# Designing a minibinder against a DUF695 protein

The target was a DUF695 domain-containing protein from Bacteroidota, and the sequence used may be just one domain of it.

Target sequence: MKKEITPPIVENIAVAIVPEQNEENEKVWNVYLLNLRETDIEGVIISSKGYGFINNEQRNTSVLRHFIQTLPAKSYSKIEPIIEEVFALNNEYWVSFFYNNTLYDKKYVFLAESICESFFTDIPLIKKRGVLII

The binder was a 92-residue miniprotein that presented a set of beta strands to it.

Starting design: SNVEEEDEVVELNGEEYEVFIVRVKLPDGNYNYYFEVEFEEDGVEMRDIFIALITKNGEVLERSITYAIPPGGEPDEELAEKLFDKAIALVQ

Here is the predicted structure of the unmutated complex.
């Protein structure tokens, strides 16, 4: 069977990478999926991977995956921590979900070195600053 | 549970491939499926990833694939498509 490449356009779904503090007041970075839509999304699948070059050597991370049965309208989910060692890589989040009898998917790519304070913005719903891709 | 995972093995051309399968049940009774096919090329572990909307009766309605790209090379799209056909057959 042939690959189906052209899914419907994804709007108002965002991925954010946010610096936070744990209970020991240590800086940690967490990745969030945000549903900025007025509607719930269903059957959510997130696959993440890092790739690129560090010191002229190709690096690839493990593929990580997360699943959410329902992500309500105007809500968010913390999907995984991320460590600063991988900020030198491209960090890709492939998100798919179902809505209104249609499967949607979109790749969110945080380019190498883009996870930094100079690119911080206010993150909707979370009331924190971080790097956001809509 | 509406999220189910399983590990399987498919065989193609005398080689065995590990397949990781997740399905998330949708409100209409259909499924959003995730397939991950792991293989090794020249000592490098690689993975093709395939998502599909599959009906409760096993009909594939929509699909998308991300090919593994070997260092310095191009993905083997024909192999990936054949492996996903094998993986789909496991759930039909």

The site lay mostly on the target's own strands. It offered hydrophobic side chains (I45, F67, W94, F98, L103) among charged ones (K49, R65, E92, K107), with D40, E42 and Q69 in adjoining loops. All structures and binding outcomes here were computed, with no experiment behind them. Each round tested replacements on the current lead, initially the starting design.

1. The first round changed V to S at position 22, E to N at position 81 and I to W at position 88. Binder V22 rested on target F67, while the other two, in the helix, made little or no contact. Predicted binding was essentially unchanged, and the starting design stayed the lead. S22 still met F67, suggesting that a small polar side chain could be tolerated there.

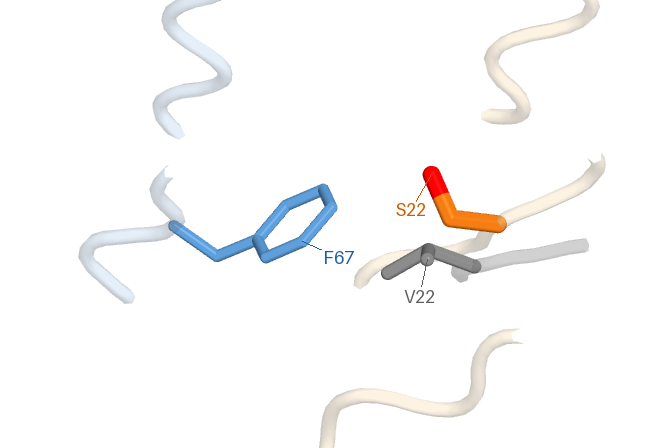
V to S at position 22 beside target F67, with the old side chain gray, the new one orange and target residues blue. The close-ups each come from a single predicted structure, whose polar contacts are dashed; a bond that most other predictions lack is treated as absent in the text.

2. Next came I to V at position 51 and Y to M at position 67. Binder I51, in the fourth strand, lay against target W94 and D105; Y67 had no consistent partner. Predicted binding was reduced, and the binder could not be placed reliably. Valine may have been too short to fill the space beside W94, though either replacement could have been responsible.

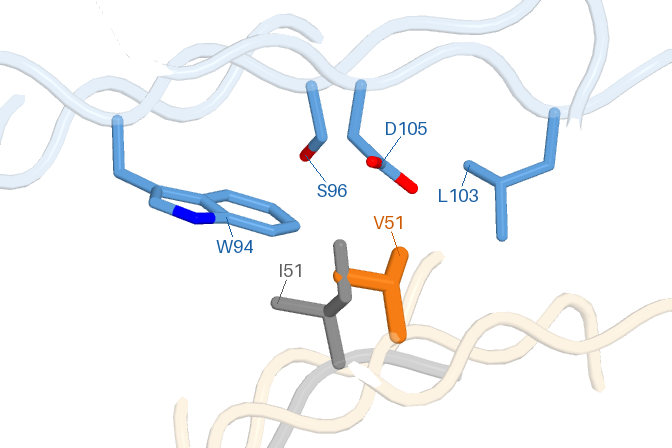
I to V at position 51, with target W94, L103 and D105.

3. This round combined Y to R at position 33, Y to L at position 34 and Y to I at position 67. In the third strand, binder Y34 covered target I45, R65 and F67, and Y33 grazed I45; Y67 had no lasting contact. The variant had reduced predicted binding and no dependable pose. Losing the broad ring at 34 was a plausible cause, since leucine offers less surface.

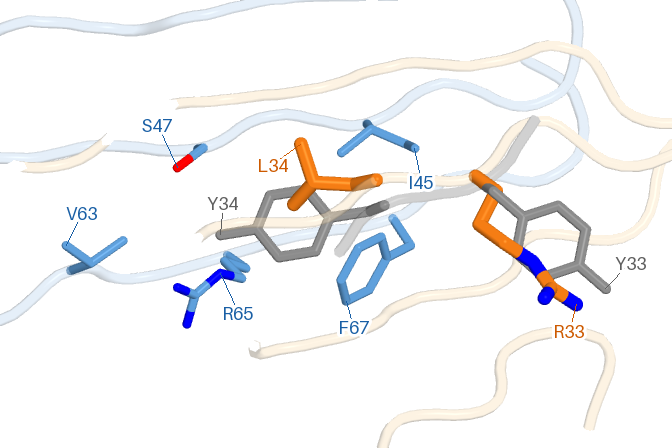
Y to L at position 34 and Y to R at position 33, near target I45, R65 and F67.

4. Y to L at position 34 was paired with E to I at position 36. The tyrosine spanned target I45, R65 and F67, and the glutamate formed a salt bridge with R65. Predicted binding was reduced, with the binding arrangement uncertain. The pair removed both an aromatic face and an opposite charge from beside R65, and their effects could not be separated.

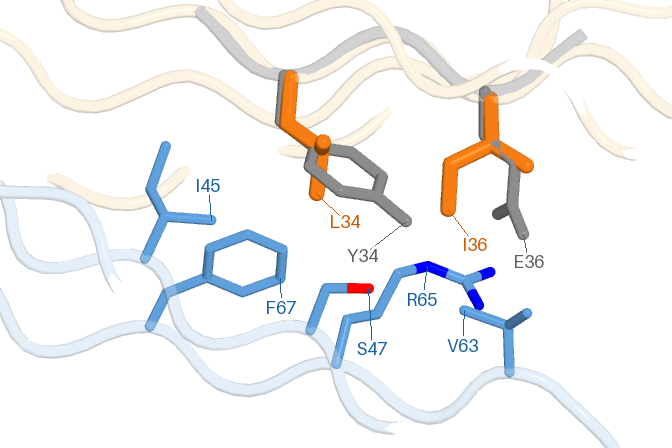
Y to L at position 34 and E to I at position 36, overlaid on the earlier pose near target I45, R65 and F67.

5. The replacements were L to H at position 26 and E to M at position 62. Binder L26, in the second strand, touched target E42 and F98, while E62 only brushed E4 and L103. Together they reduced predicted binding and left no trustworthy pose. The more polar histidine may have been a poor substitute for leucine in that spot.

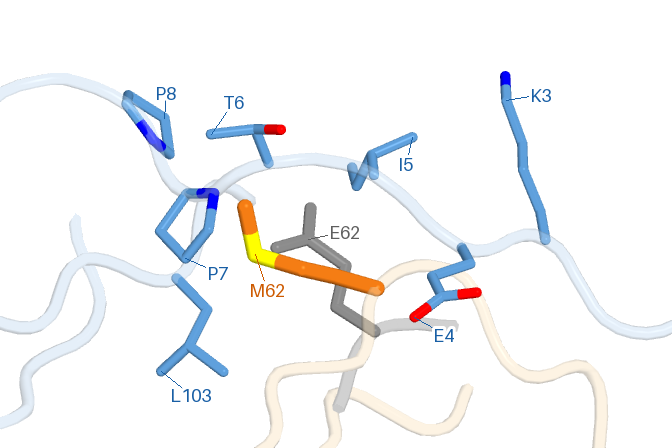
E to M at position 62, near target E4 and L103.

6. V to I at position 24 was tried alone. This second-strand valine sat against target G43, I45 and F67. Predicted binding improved, and the variant became the current lead. I24 kept the same partners, so its extra carbon probably filled the space better while preserving the branched shape that suits a strand.

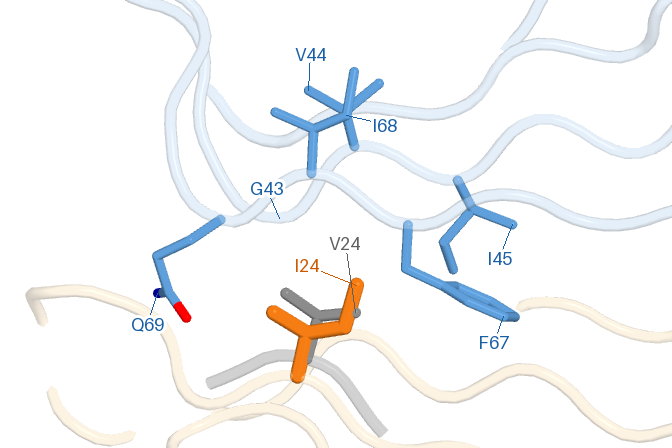
V to I at position 24, among target G43, I45 and F67.

7. N to Y at position 32 came with R to N at position 63. Binder N32 hydrogen-bonded to target S96 and the G43 backbone and touched I45 and L103; R63 had no regular contact. Predicted binding was greatly reduced, and no convincing pose emerged. Tyrosine may have been too bulky for the space the asparagine occupied.

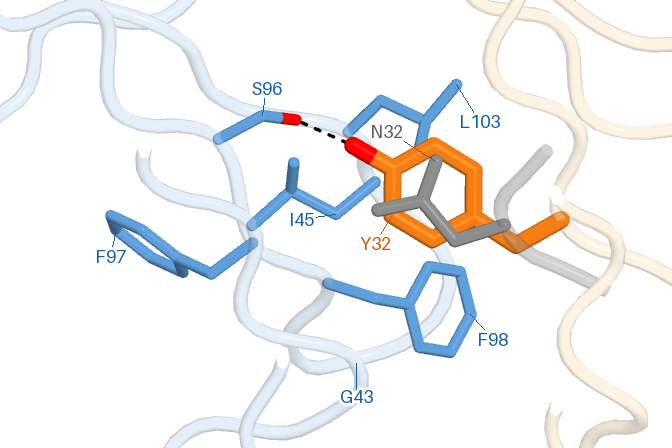
N to Y at position 32, with target G43, I45, S96 and L103.

8. D to Y at position 28 altered a binder loop residue that leaned on target F98. This single replacement sharply reduced predicted binding and left the binder's placement in doubt. An aromatic neighbor might seem to suit phenylalanine, but the ring may have crowded the site or disturbed a turn that favored aspartate.

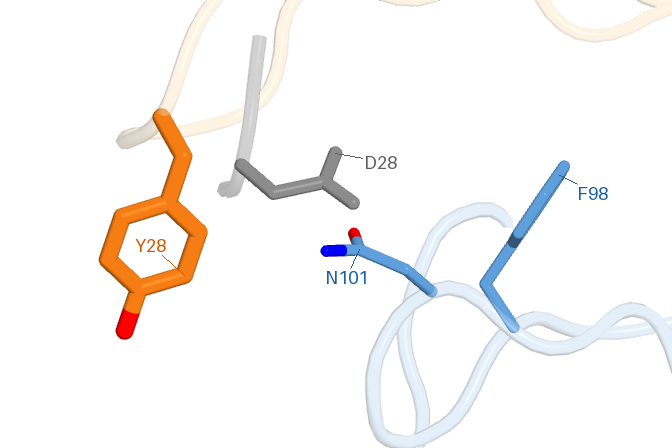
D to Y at position 28, beside target F98 and N101.

9. This round changed I to F at position 49 and T to W at position 66. Both original residues touched target W94; I49 also met V63, and T66, in the fifth strand, hydrogen-bonded to K107. Predicted binding was reduced. Yet F49 additionally reached target K49, and W66 spread across S47, K49, E92, W94 and K107, hydrogen-bonding to E92. Binder N32 and S64 lost contacts, so the two rings may have fitted at their neighbors' expense.

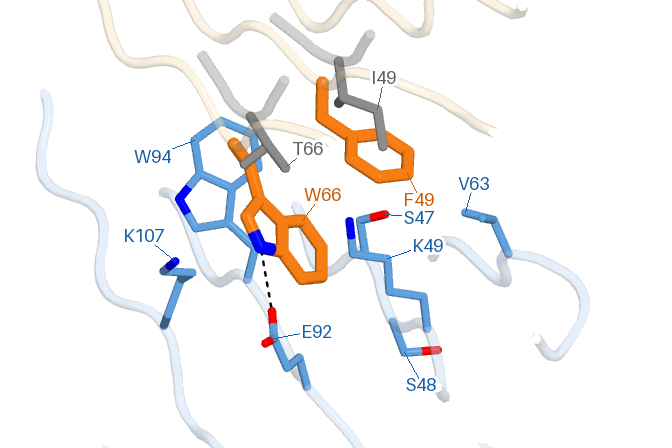
T to W at position 66 and I to F at position 49, around target K49, E92, W94 and K107.

10. K to L at position 25 accompanied Y to R at position 34. Binder K25 made a backbone hydrogen bond to target Q69, and Y34 lay over I45, S47, R65 and F67. The result was greatly reduced predicted binding, without a reliable pose. Arginine at 34 was the likelier cause, putting positive charge near target R65 where a ring had covered hydrophobic surface.

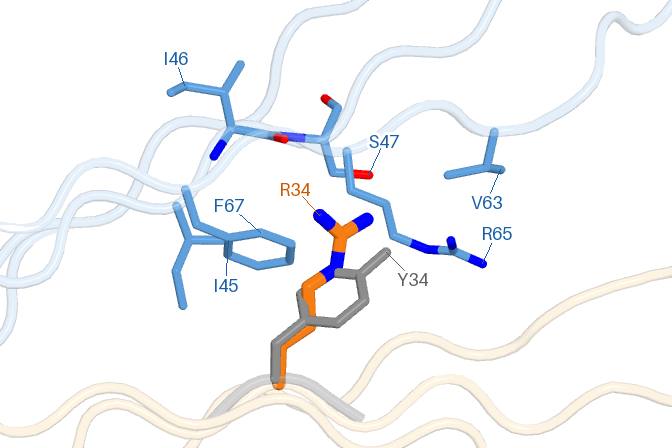
Y to R at position 34, overlaid on the earlier pose near target I45, R65 and F67.

11. The changes were V to I at position 3, K to L at position 25 and T to Y at position 66. Binder V3 skimmed target F67 and Q69, K25 bonded to Q69 through the backbone, and T66 met W94 and K107. Predicted binding improved greatly, making this the current lead. The pose shifted: I3 settled against target F67, I68 and Q69, L25 kept the backbone bond, and Y66 lay on W94 while hydrogen-bonding to E92. Better coverage of both aromatic patches probably helped, although no replacement could be credited alone.

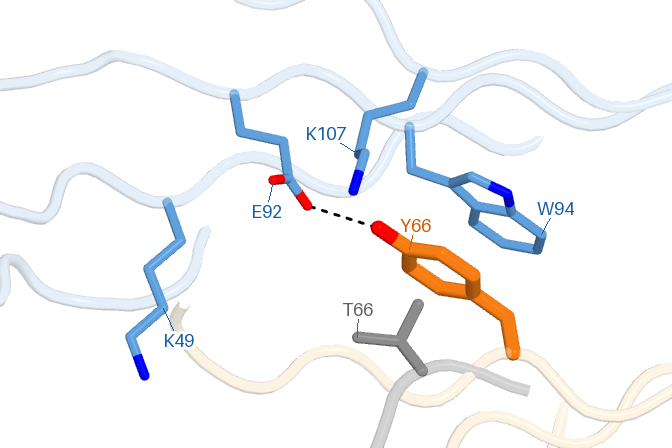
T to Y at position 66, with target E92, W94 and K107.

12. R to E at position 47 reversed a charge in the fourth strand. Binder R47 hydrogen-bonded to target S47 and touched V63, but sat close to the like charge of R65. Predicted binding was reduced. E47 kept the V63 contact, lost the hydrogen bond and formed no salt bridge with R65. Arginine's reach and bonding apparently outweighed any repulsion.

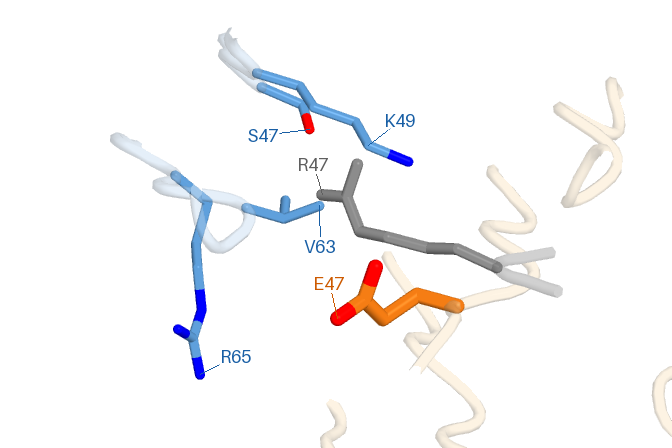
R to E at position 47, near target S47, V63 and R65.

13. P to K at position 27 was combined with N to V at position 32. The loop proline touched target E42, while the asparagine bonded to the G43 backbone and met F98. With improved predicted binding, this variant took over as the current lead. K27 formed a salt bridge with target D40 and added a backbone hydrogen bond to E42. V32 gave up the G43 bond but stayed on F98. Lysine plausibly suited the acidic loop, and compact valine the strand, though neither was tested separately.

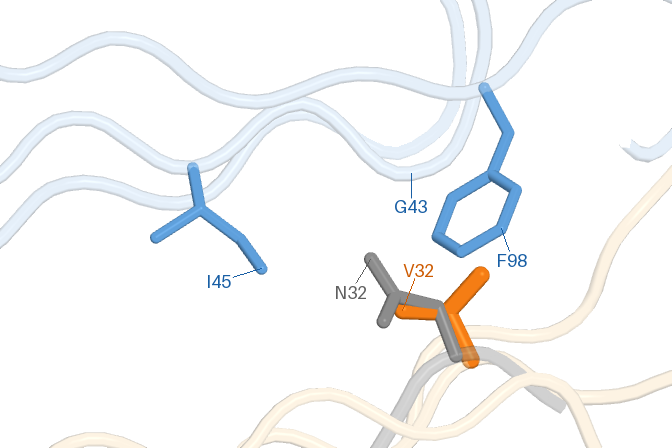
N to V at position 32, with target G43, I45 and F98.

14. This round made three replacements: F to I at position 20, I to Q at position 24 and P to N at position 71. Binder F20 touched target R65 and F67, I24 met G43, F67 and Q69, and P71 rested on Y51. Predicted binding was reduced. I20 lost F67, Q24 hydrogen-bonded to the target backbone at V44 and Q69, and N71 traded Y51 for a bond to N60. The new polar contacts apparently did not repay the loss of hydrophobic surface.

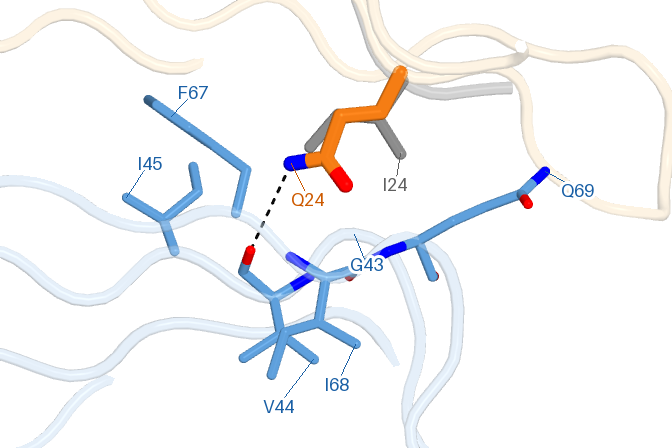
I to Q at position 24, near target V44, F67 and Q69.

15. E to D at position 36 shortened the side chain that lay along target R65 and formed a salt bridge with it. Predicted binding was greatly reduced, and no credible pose remained. With the charge preserved, geometry was the likely problem: aspartate may have held it too near the backbone, and it is generally less comfortable in strands.

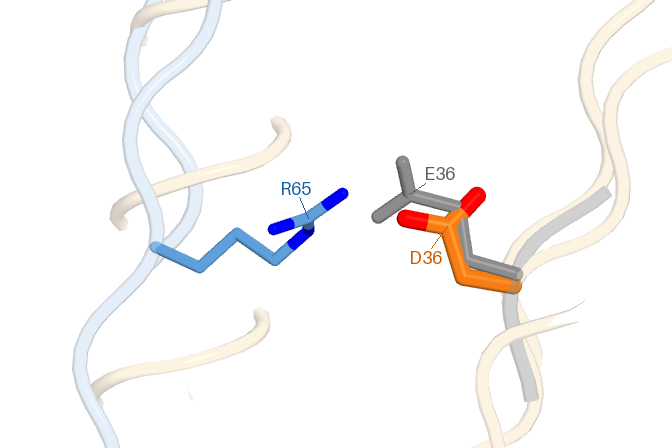
E to D at position 36, overlaid on the earlier pose beside target R65.

16. E to A at position 36 was paired with E to S at position 62. Binder E36 paired with target R65, and E62 lightly touched the stretch around F98 and L103. Predicted binding was about unchanged, so the current lead was kept. A36 scarcely reached R65 and S62 had no stable contact, but binder Y34 gained a hydrogen bond to R65, perhaps compensating. The salt bridge thus looked dispensable, suggesting that aspartate had done harm of its own.

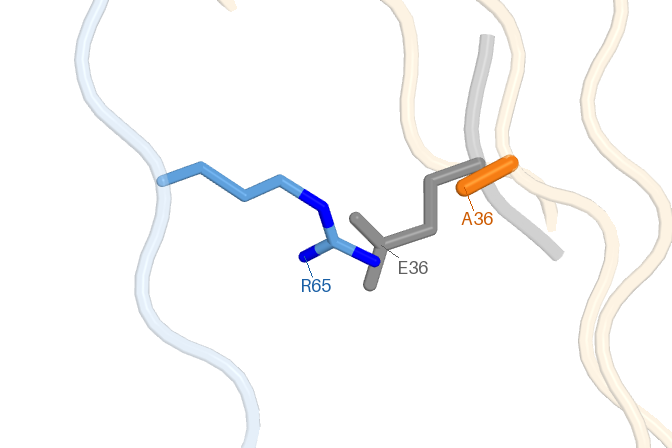
E to A at position 36, beside target R65.

17. Y to A at position 34 came with L to I at position 61. The tyrosine covered target I45, R65 and F67, whereas the leucine only grazed N101. This pair reduced predicted binding. A34 retained just a faint contact with I45, and I61 had no persistent partner. Uncovering the patch beneath the ring was the most likely explanation.

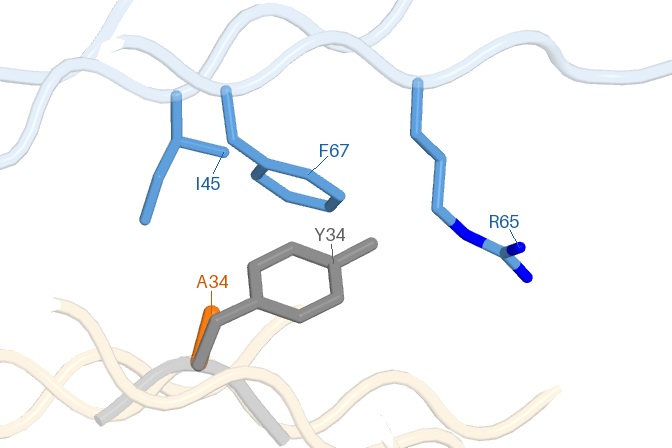
Y to A at position 34, with target I45, R65 and F67.

18. The replacements were D to E at position 28 and L to K at position 53. Binder D28 now only brushed target N101, while L53, in the fourth strand, lay against F98 and N101. Predicted binding was reduced. E28 stayed marginal, and K53 kept F98 while hydrogen-bonding to N101. The contacts did not explain the decline, though a charge beside F98 may have been costly.

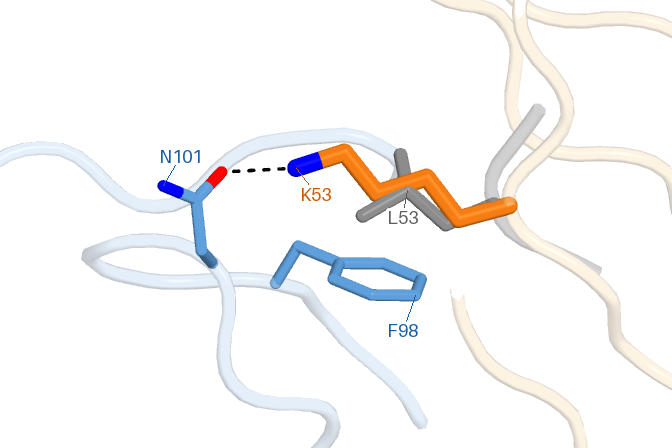
L to K at position 53, beside target F98 and N101.

19. This round changed L to F at position 26, Y to L at position 34 and Y to H at position 66. Binder L26 touched target E42, Y34 covered I45, R65 and F67, and Y66 lay on W94 and bonded to E92. Predicted binding was greatly reduced, with no dependable placement. Shrinking both tyrosines probably weakened both aromatic patches, though the larger residue at 26 may also have contributed.

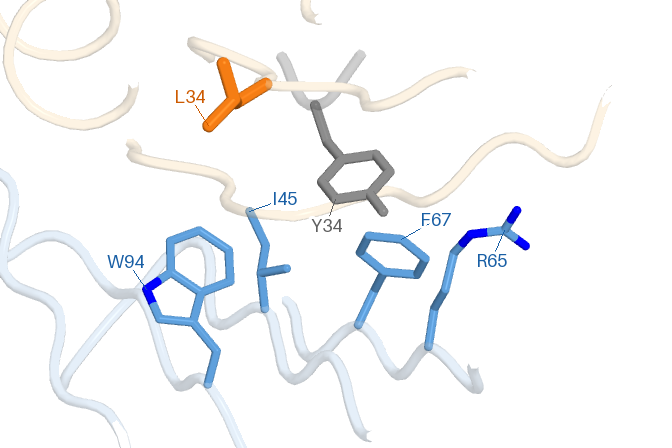
Y to L at position 34, overlaid on the earlier pose with target I45, R65, F67 and W94.

The best design came from round 13 and carried the replacements of rounds 6, 11 and 13. Its interface was modelled with confidence, and its predicted binding was greatly improved over the start.

Final design: SNIEEEDEVVELNGEEYEVFIVRILLKDGNYVYYFEVEFEEDGVEMRDIFIALITKNGEVLERSIYYAIPPGGEPDEELAEKLFDKAIALVQ

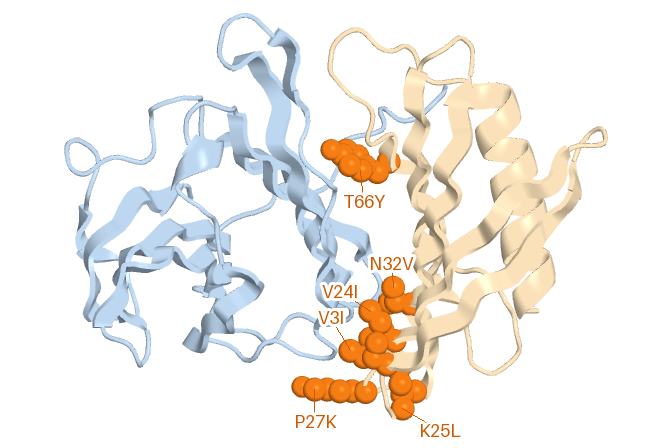
The final complex, with the target pale blue, the binder pale orange and side chains that differ from the start as orange spheres.

The predictions favored a binder that covered the target's exposed hydrophobic patches. Around target F67, that meant isoleucine at binder positions 3 and 24 and aromatic rings at 20 and 34. Every variant lacking Y34 had reduced predicted binding, although each carried other changes. Around target W94 and F98, the favored design used aliphatic residues at 32, 49, 51 and 53, with Y66 supplying both a ring for W94 and a hydroxyl for E92.

Among the polar contacts, the predictions favored lysine at binder position 27 facing target D40 and E42, arginine at 47 reaching S47, and glutamate or alanine at 36 beside R65. They argued most directly against tyrosine at 28, aspartate at 36 and glutamate at 47. Less certainly, they disfavored large rings at 32 and 49, tryptophan or histidine at 66, and trading hydrophobic side chains at 24, 26 or 53 for polar ones.